The target was a copper chaperone from a Xanthomonadaceae bacterium.

Target sequence: MEFHIDLASQAVNLEKVEQALRAIDPAALVDLDQDGRTLRIAAGLAAPELQGLLQATGLSLATGQVMQQPSVCCGGCGG

Starting antibody Fv, numbered sequentially along each chain: VH: EVQLQQSGAELVRPGSSVKISCKGSGYIFTRRVMNWVKQRPGQGLEWIGQIFPLVDEANYNGKFKGKATLTADKSSSTAYMQLSSLTSEDSAVYFCASSFYGEDKTEYFWGQGTSVTVSS VL: DIVLTQSPASLTVSLGQRATISCRASESVYGFDDNYLHWYQQKPGQPPKLLIYRASNLESGIPARFSGSGSRTDFTLTINPVEADDVATYYCQQDLELPVTFGGGTKLEIK

The two are predicted to dock like this:
Amino acid sequence: MEFHIDLASQAVNLEKVEQALRAIDPAALVDLDQDGRTLRIAAGLAAPELQGLLQATGLSLATGQVMQQPSVCCGGCGG
Amino acid sequence: EVQLQQSGAELVRPGSSVKISCKGSGYIFTRRVMNWVKQRPGQGLEWIGQIFPLVDEANYNGKFKGKATLTADKSSSTAYMQLSSLTSEDSAVYFCASSFYGEDKTEYFWGQGTSVTVSS
Amino acid sequence: DIVLTQSPASLTVSLGQRATISCRASESVYGFDDNYLHWYQQKPGQPPKLLIYRASNLESGIPARFSGSGSRTDFTLTINPVEADDVATYYCQQDLELPVTFGGGTKLEIK
């Protein structure tokens, strides 16, 4: 599954997010988009679990900031 | 086979603290989220919080912020919960539960429970 | 916080009958194309045991006489037919949003 997270000017501890994600899914990919405002994640976990993980690493997330993508390629494929 | 072994029953005085443990085996400890759940006698279940063991970071139910502290020791595959400033309201059975959520299903494995009794 | 309200609080049925347990959420538990509501059975002195996940999916090893239905805010656990081994307390639980919350429980007895 692919997820886009609107960071809304929050700083992200990318290393910690990546560590936590890859502990659960070793094939997980984590990336900031070109303007550093959107965190892009490809991982095999449910969206509520991803929300919990991101909150545990220090992000403040409101409903709607985590967007599950409908089976399209992320950034590298034009999405 | 996944197993969660919790520490033994605790009898403690009001105002003190207690730390209970939950040792996981039969799986890679850092690949699962450890949850803690409270159950008072004759009452329902309350989620206390969860910890991500690799990064030692936790989310808490606001009701338990300041009461519960969750930690994990990945080298011993053990999660801990410390309860502080104990009162009679903290007398309960406390469960750990390891959760894994794959793309198609969620797996939950529960410890046997740890009884905490707060009495004067 | 999403409050889950179960009804009835207790239920007495005869062996072989149908038992129906309701769970109502104060806010929708539908998100990310699914309902994040689960059903547990708990017998005295034991931890809870998962029966149904995401509203209607039967957990591995759970008898087919257990089934779940509903969506968004209204959910039902059905036991048909009820057997002696089903004497327990049943809880619904949501994990769409933190904090994770449980229903108040429904105690099933056999007369």

All structures and binding effects described here were computed, and none was checked by experiment.

## Design 1: Three side chains

Heavy-chain p.Phe52Leu + heavy-chain p.Asn59Thr + light-chain p.Tyr36Trp came together. Phe52 had rested against target Ile24, Gly52, Leu53 and Ala56, Asn59 had hydrogen-bonded to the target backbone at Gly52 and Ala56, and Tyr36 had touched target Pro48.

The design came out far behind in the prediction. It could not be placed reliably on the target, and no single mutation could be blamed.

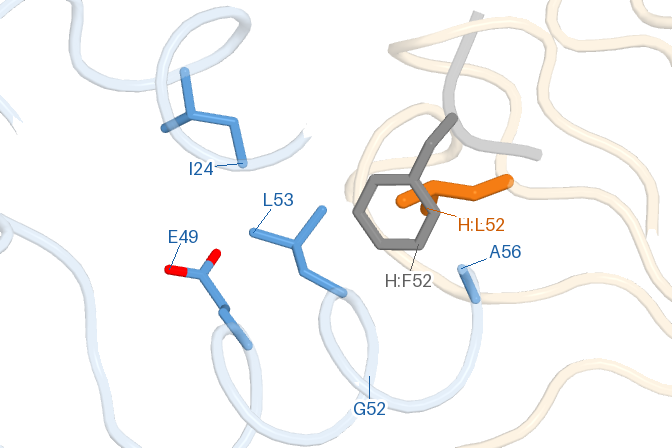
Heavy-chain p.Phe52Leu, with the old side chain gray, the new one orange, and target residues including Ile24 and Leu53 blue. The close-ups each come from a single predicted structure, whose polar contacts are dashed; only those that persist from model to model count as bonds in the text.

## Design 2: Light-chain 96

Light-chain p.Leu96Val shortened a CDR-L3 residue that grazed target Pro48 and Gln51. It was expected to hurt. Valine's backbone hydrogen-bonded to target Gln51, while heavy-chain Leu54 lost contact with target Gln19, suggesting a costly shift elsewhere in the interface.

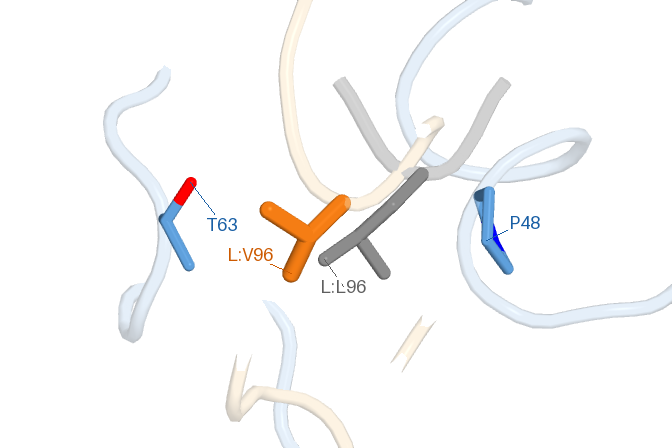
Light-chain p.Leu96Val with target Pro48 and Thr63.

## Design 3: Heavy-chain 31

Heavy-chain p.Arg31Ala trimmed a CDR-H1 side chain lying against target Ala23. The prediction was about level with the template, which stayed. Alanine only skimmed target Ala23 and Ile24, so arginine's charge and reach apparently contributed little.

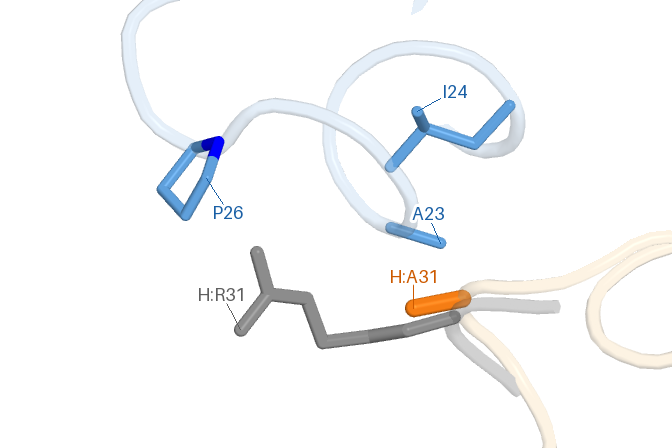
Heavy-chain p.Arg31Ala with target Ala23, Ile24 and Pro26.

## Design 4: Three loops

Next came heavy-chain p.Arg31Trp + heavy-chain p.Tyr101Leu + light-chain p.Asp95Trp. Arg31 had touched target Ala23, Tyr101 had met target Ala46 and hydrogen-bonded through its backbone to target Glu49, and Asp95 had brushed target Pro48.

The combination came out behind in the prediction. Trp31 hydrogen-bonded to the backbone of target Ala23, Leu101 added a backbone-to-backbone bond with target Ala46, and Trp95 remained peripheral. These contacts did not explain the setback.

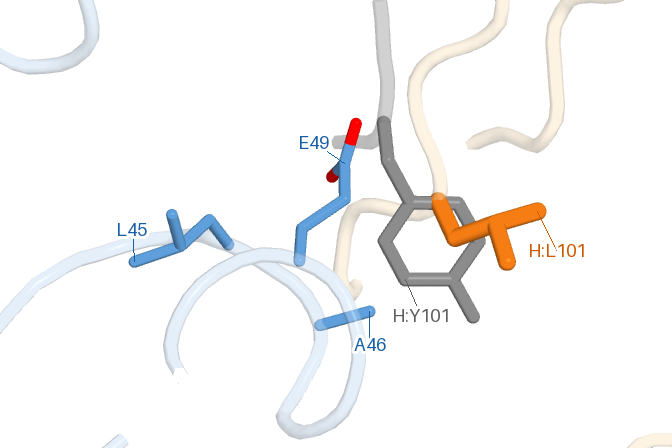
Heavy-chain p.Tyr101Leu with target Leu45, Ala46 and Glu49.

## Design 5: Heavy-chain 102

Heavy-chain p.Gly102Gln replaced a CDR-H3 glycine that scarcely reached target Gly44. It came out ahead in the prediction and became the template. Glutamine made no lasting target contact, but heavy-chain Tyr101 gained packing against target Gly44 and Leu45. Because glycine is unusually flexible, replacing it may have steadied the loop in a useful shape.

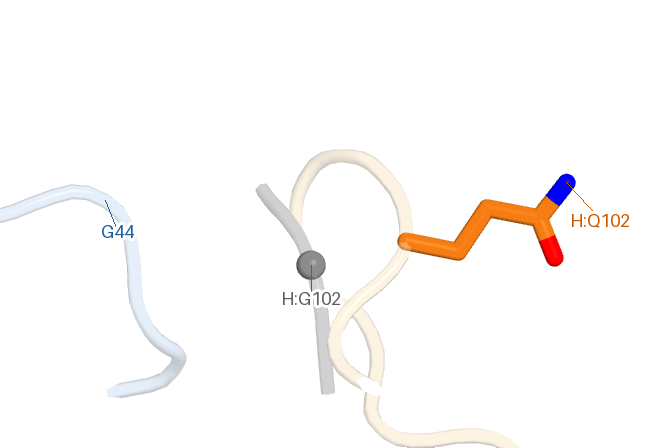
Heavy-chain p.Gly102Gln with target Gly44.

## Design 6: Heavy-chain 101

Heavy-chain p.Tyr101Asn removed a ring lying against target Met1, Gly44, Leu45 and Ala46. The mutation was expected to help and joined the template.

Asparagine paired its backbone with target Ala46 and hydrogen-bonded to target Glu49. Heavy-chain Glu103 gained packing against target Met1 and a backbone bond with target Gly44. A small polar residue probably let the two backbones approach, outweighing contacts lost with target Ala23, Gln51 and Thr63.

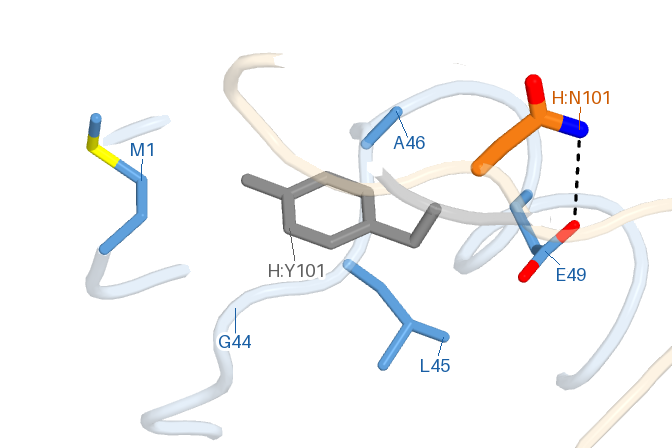
Heavy-chain p.Tyr101Asn with target Met1, Gly44, Ala46 and Glu49.

## Design 7: Heavy-chain 52

Heavy-chain p.Phe52Tyr added a hydroxyl to the CDR-H2 ring covering target Ile24, Gly52, Leu53 and Ala56. Predicted binding was essentially unchanged, and the template kept phenylalanine. Tyrosine preserved the packing and hydrogen-bonded to the target backbone at Glu49 and Leu53. Those bonds may merely have repaid the cost of removing water from the hydroxyl.

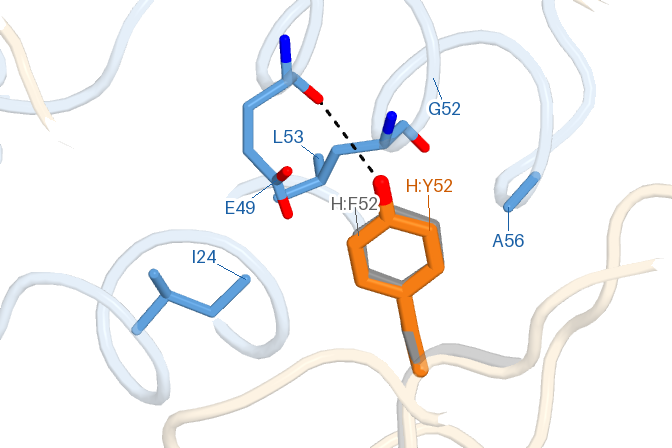
Heavy-chain p.Phe52Tyr with target Ile24, Glu49 and Leu53.

## Design 8: Heavy-chain 57

Heavy-chain p.Glu57Leu replaced a glutamate that touched target Ala56 and formed a salt bridge with target Lys16. It fell far behind the template in the prediction. The antibody sat differently, with leucine against target Ala56 and Thr57. The charge pair, which leucine could not supply, had probably helped fix the orientation.

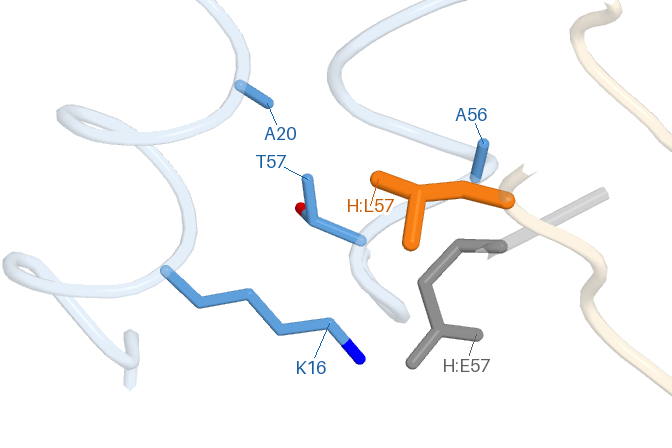
Heavy-chain p.Glu57Leu with target Lys16, Ala56 and Thr57.

## Design 9: Light-chain 95

Light-chain p.Asp95Pro altered a residue in marginal contact with target Pro48. It was expected to make little difference and was not retained. Proline stayed equally marginal, while heavy-chain Val33 gained contact with target Glu49 and light-chain Phe32 lost it with target Pro48, perhaps an even trade.

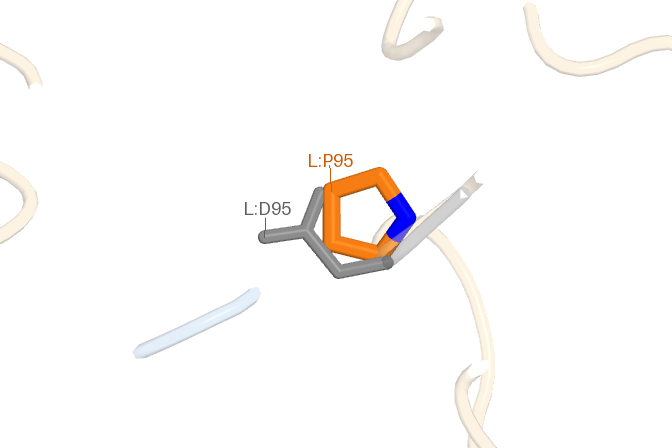
Light-chain p.Asp95Pro, with no target residue near enough to draw.

## Design 10: Light-chain 36

Light-chain p.Tyr36Phe took the hydroxyl from a CDR-L1 ring resting on target Ala46 and Pro48. The prediction was roughly a tie, so the template stood. Phenylalanine made the same contacts, suggesting that the hydroxyl was dispensable against these nonpolar residues.

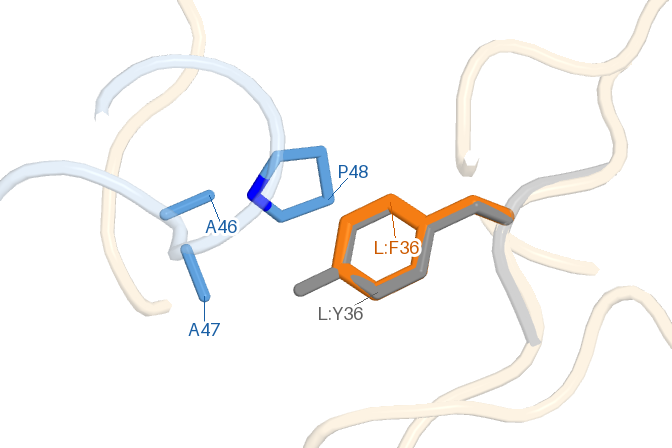
Light-chain p.Tyr36Phe with target Ala46, Ala47 and Pro48.

## Design 11: Heavy-chain 103

Heavy-chain p.Glu103Pro changed the residue that touched target Met1 and shared a backbone hydrogen bond with target Gly44. This was expected to hurt badly. The antibody repositioned, bringing proline against target Leu61 and Ala62. Proline restricts backbone shape and lacks an amide hydrogen, and either property could have broken the pairing.

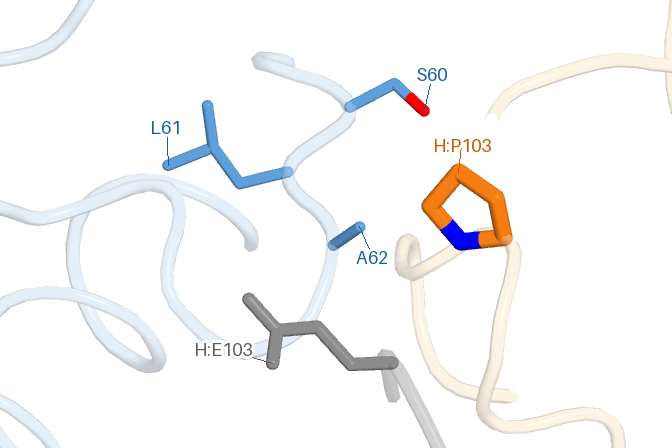
Heavy-chain p.Glu103Pro with target Ser60, Leu61 and Ala62, the old binder overlaid on the new pose.

## Design 12: Heavy-chain 31 revisited

Heavy-chain p.Arg31Ile replaced an arginine that by now touched target Pro26. The prediction put it far behind. Isoleucine packed against target Ala23 and Ile24, which offered no obvious explanation. Since alanine had been tolerated in an earlier template, branching near the backbone may have mattered more than the lost charge.

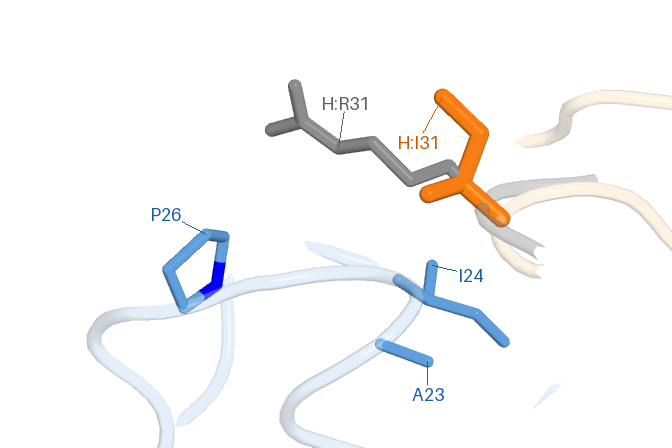
Heavy-chain p.Arg31Ile with target Ala23, Ile24 and Pro26.

## Design 13: Heavy-chain 33

Heavy-chain p.Val33Met lengthened a side chain that lightly touched target Ile24 and Glu49. It was expected to hurt severely. No dependable arrangement of the complex emerged, so crowding by methionine remained only a guess.

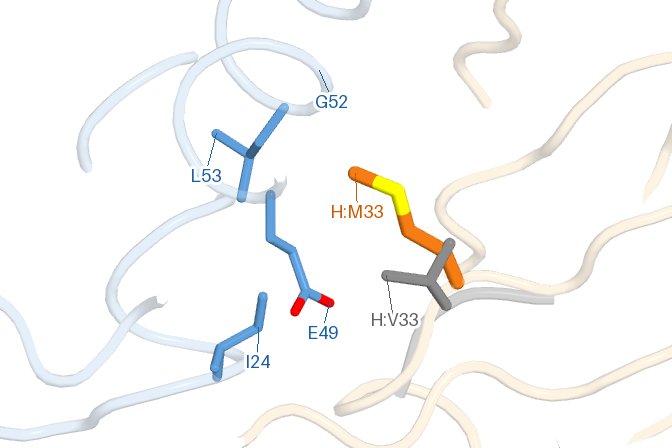
Heavy-chain p.Val33Met with target Ile24, Glu49, Gly52 and Leu53.

## Design 14: Heavy-chain 101 revisited

Heavy-chain p.Asn101Phe replaced the asparagine hydrogen-bonded to target Ala46 and Glu49. The design landed far behind in the prediction. Phenylalanine touched target Glu49 but made neither bond, and heavy-chain Glu103 lost target Met1 and Gly44. New bonds elsewhere, to target Glu49 and Thr63, did not compensate. As with tyrosine, a bulky ring seemed to obstruct backbone pairing.

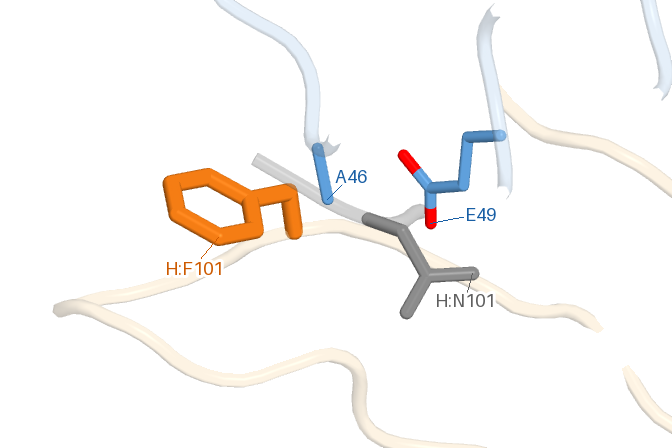
Heavy-chain p.Asn101Phe with target Ala46 and Glu49.

## Design 15: Both chains

Heavy-chain p.Leu54Ser + light-chain p.Tyr36Phe + light-chain p.Leu96Val were combined. Leu54 had lain against target Gln19 and Ala23, Tyr36 had covered target Ala46 and Pro48, and Leu96 had grazed target Pro48 and Gln51.

The trio came out ahead in the prediction and entered the template. Ser54 hydrogen-bonded through its backbone to target Gln19, while both light-chain positions kept their contacts. Serine was a plausible contributor, since Phe36 alone had been neutral and Val96 unfavorable in an earlier template, but no design isolated it.

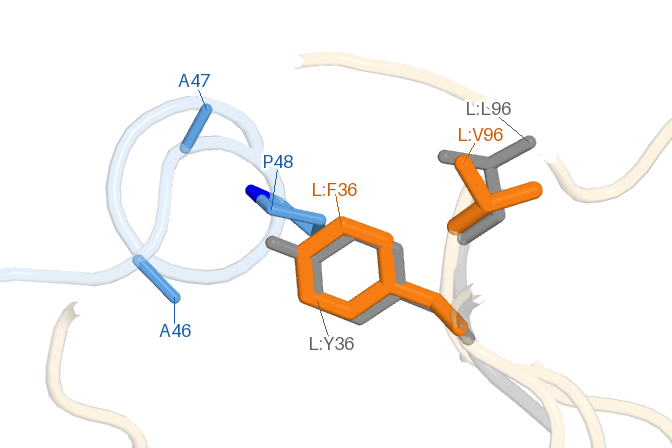
Light-chain p.Tyr36Phe + light-chain p.Leu96Val with target Ala46, Ala47 and Pro48.

## The resulting antibody

Design 15 was the best overall, far ahead of the start in the prediction and with a confidently modeled interface. It carried heavy-chain p.Leu54Ser + p.Tyr101Asn + p.Gly102Gln and light-chain p.Tyr36Phe + p.Leu96Val.

Final sequence: VH: EVQLQQSGAELVRPGSSVKISCKGSGYIFTRRVMNWVKQRPGQGLEWIGQIFPSVDEANYNGKFKGKATLTADKSSSTAYMQLSSLTSEDSAVYFCASSFNQEDKTEYFWGQGTSVTVSS VL: DIVLTQSPASLTVSLGQRATISCRASESVYGFDDNFLHWYQQKPGQPPKLLIYRASNLESGIPARFSGSGSRTDFTLTINPVEADDVATYYCQQDVELPVTFGGGTKLEIK

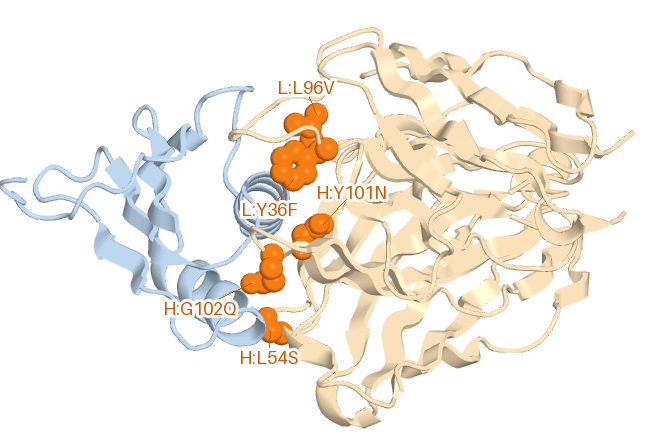
The final complex, with the target pale blue, the antibody pale orange and the mutated side chains as orange spheres.

## What this target wanted

Against the target's helices, the predictions favored an aromatic ring at heavy-chain 52 and an acidic side chain at heavy-chain 57, opposite target Lys16. Either phenylalanine or tyrosine at light-chain 36 suited target Pro48. Heavy-chain Val55 and Asn59 and light-chain Phe32 also carried contacts, though none was varied alone.

Along target Gly44 to Glu49, the predictions favored backbone pairing with CDR-H3: a small polar residue at heavy-chain 101, glutamine over glycine at 102, and a backbone free to hydrogen-bond at 103.

The heavy-chain choices they disfavored were aromatic rings at 101, proline at 103, leucine at 57, isoleucine at 31 and methionine at 33. Extra hydrogen bonds alone did not guarantee better predicted binding.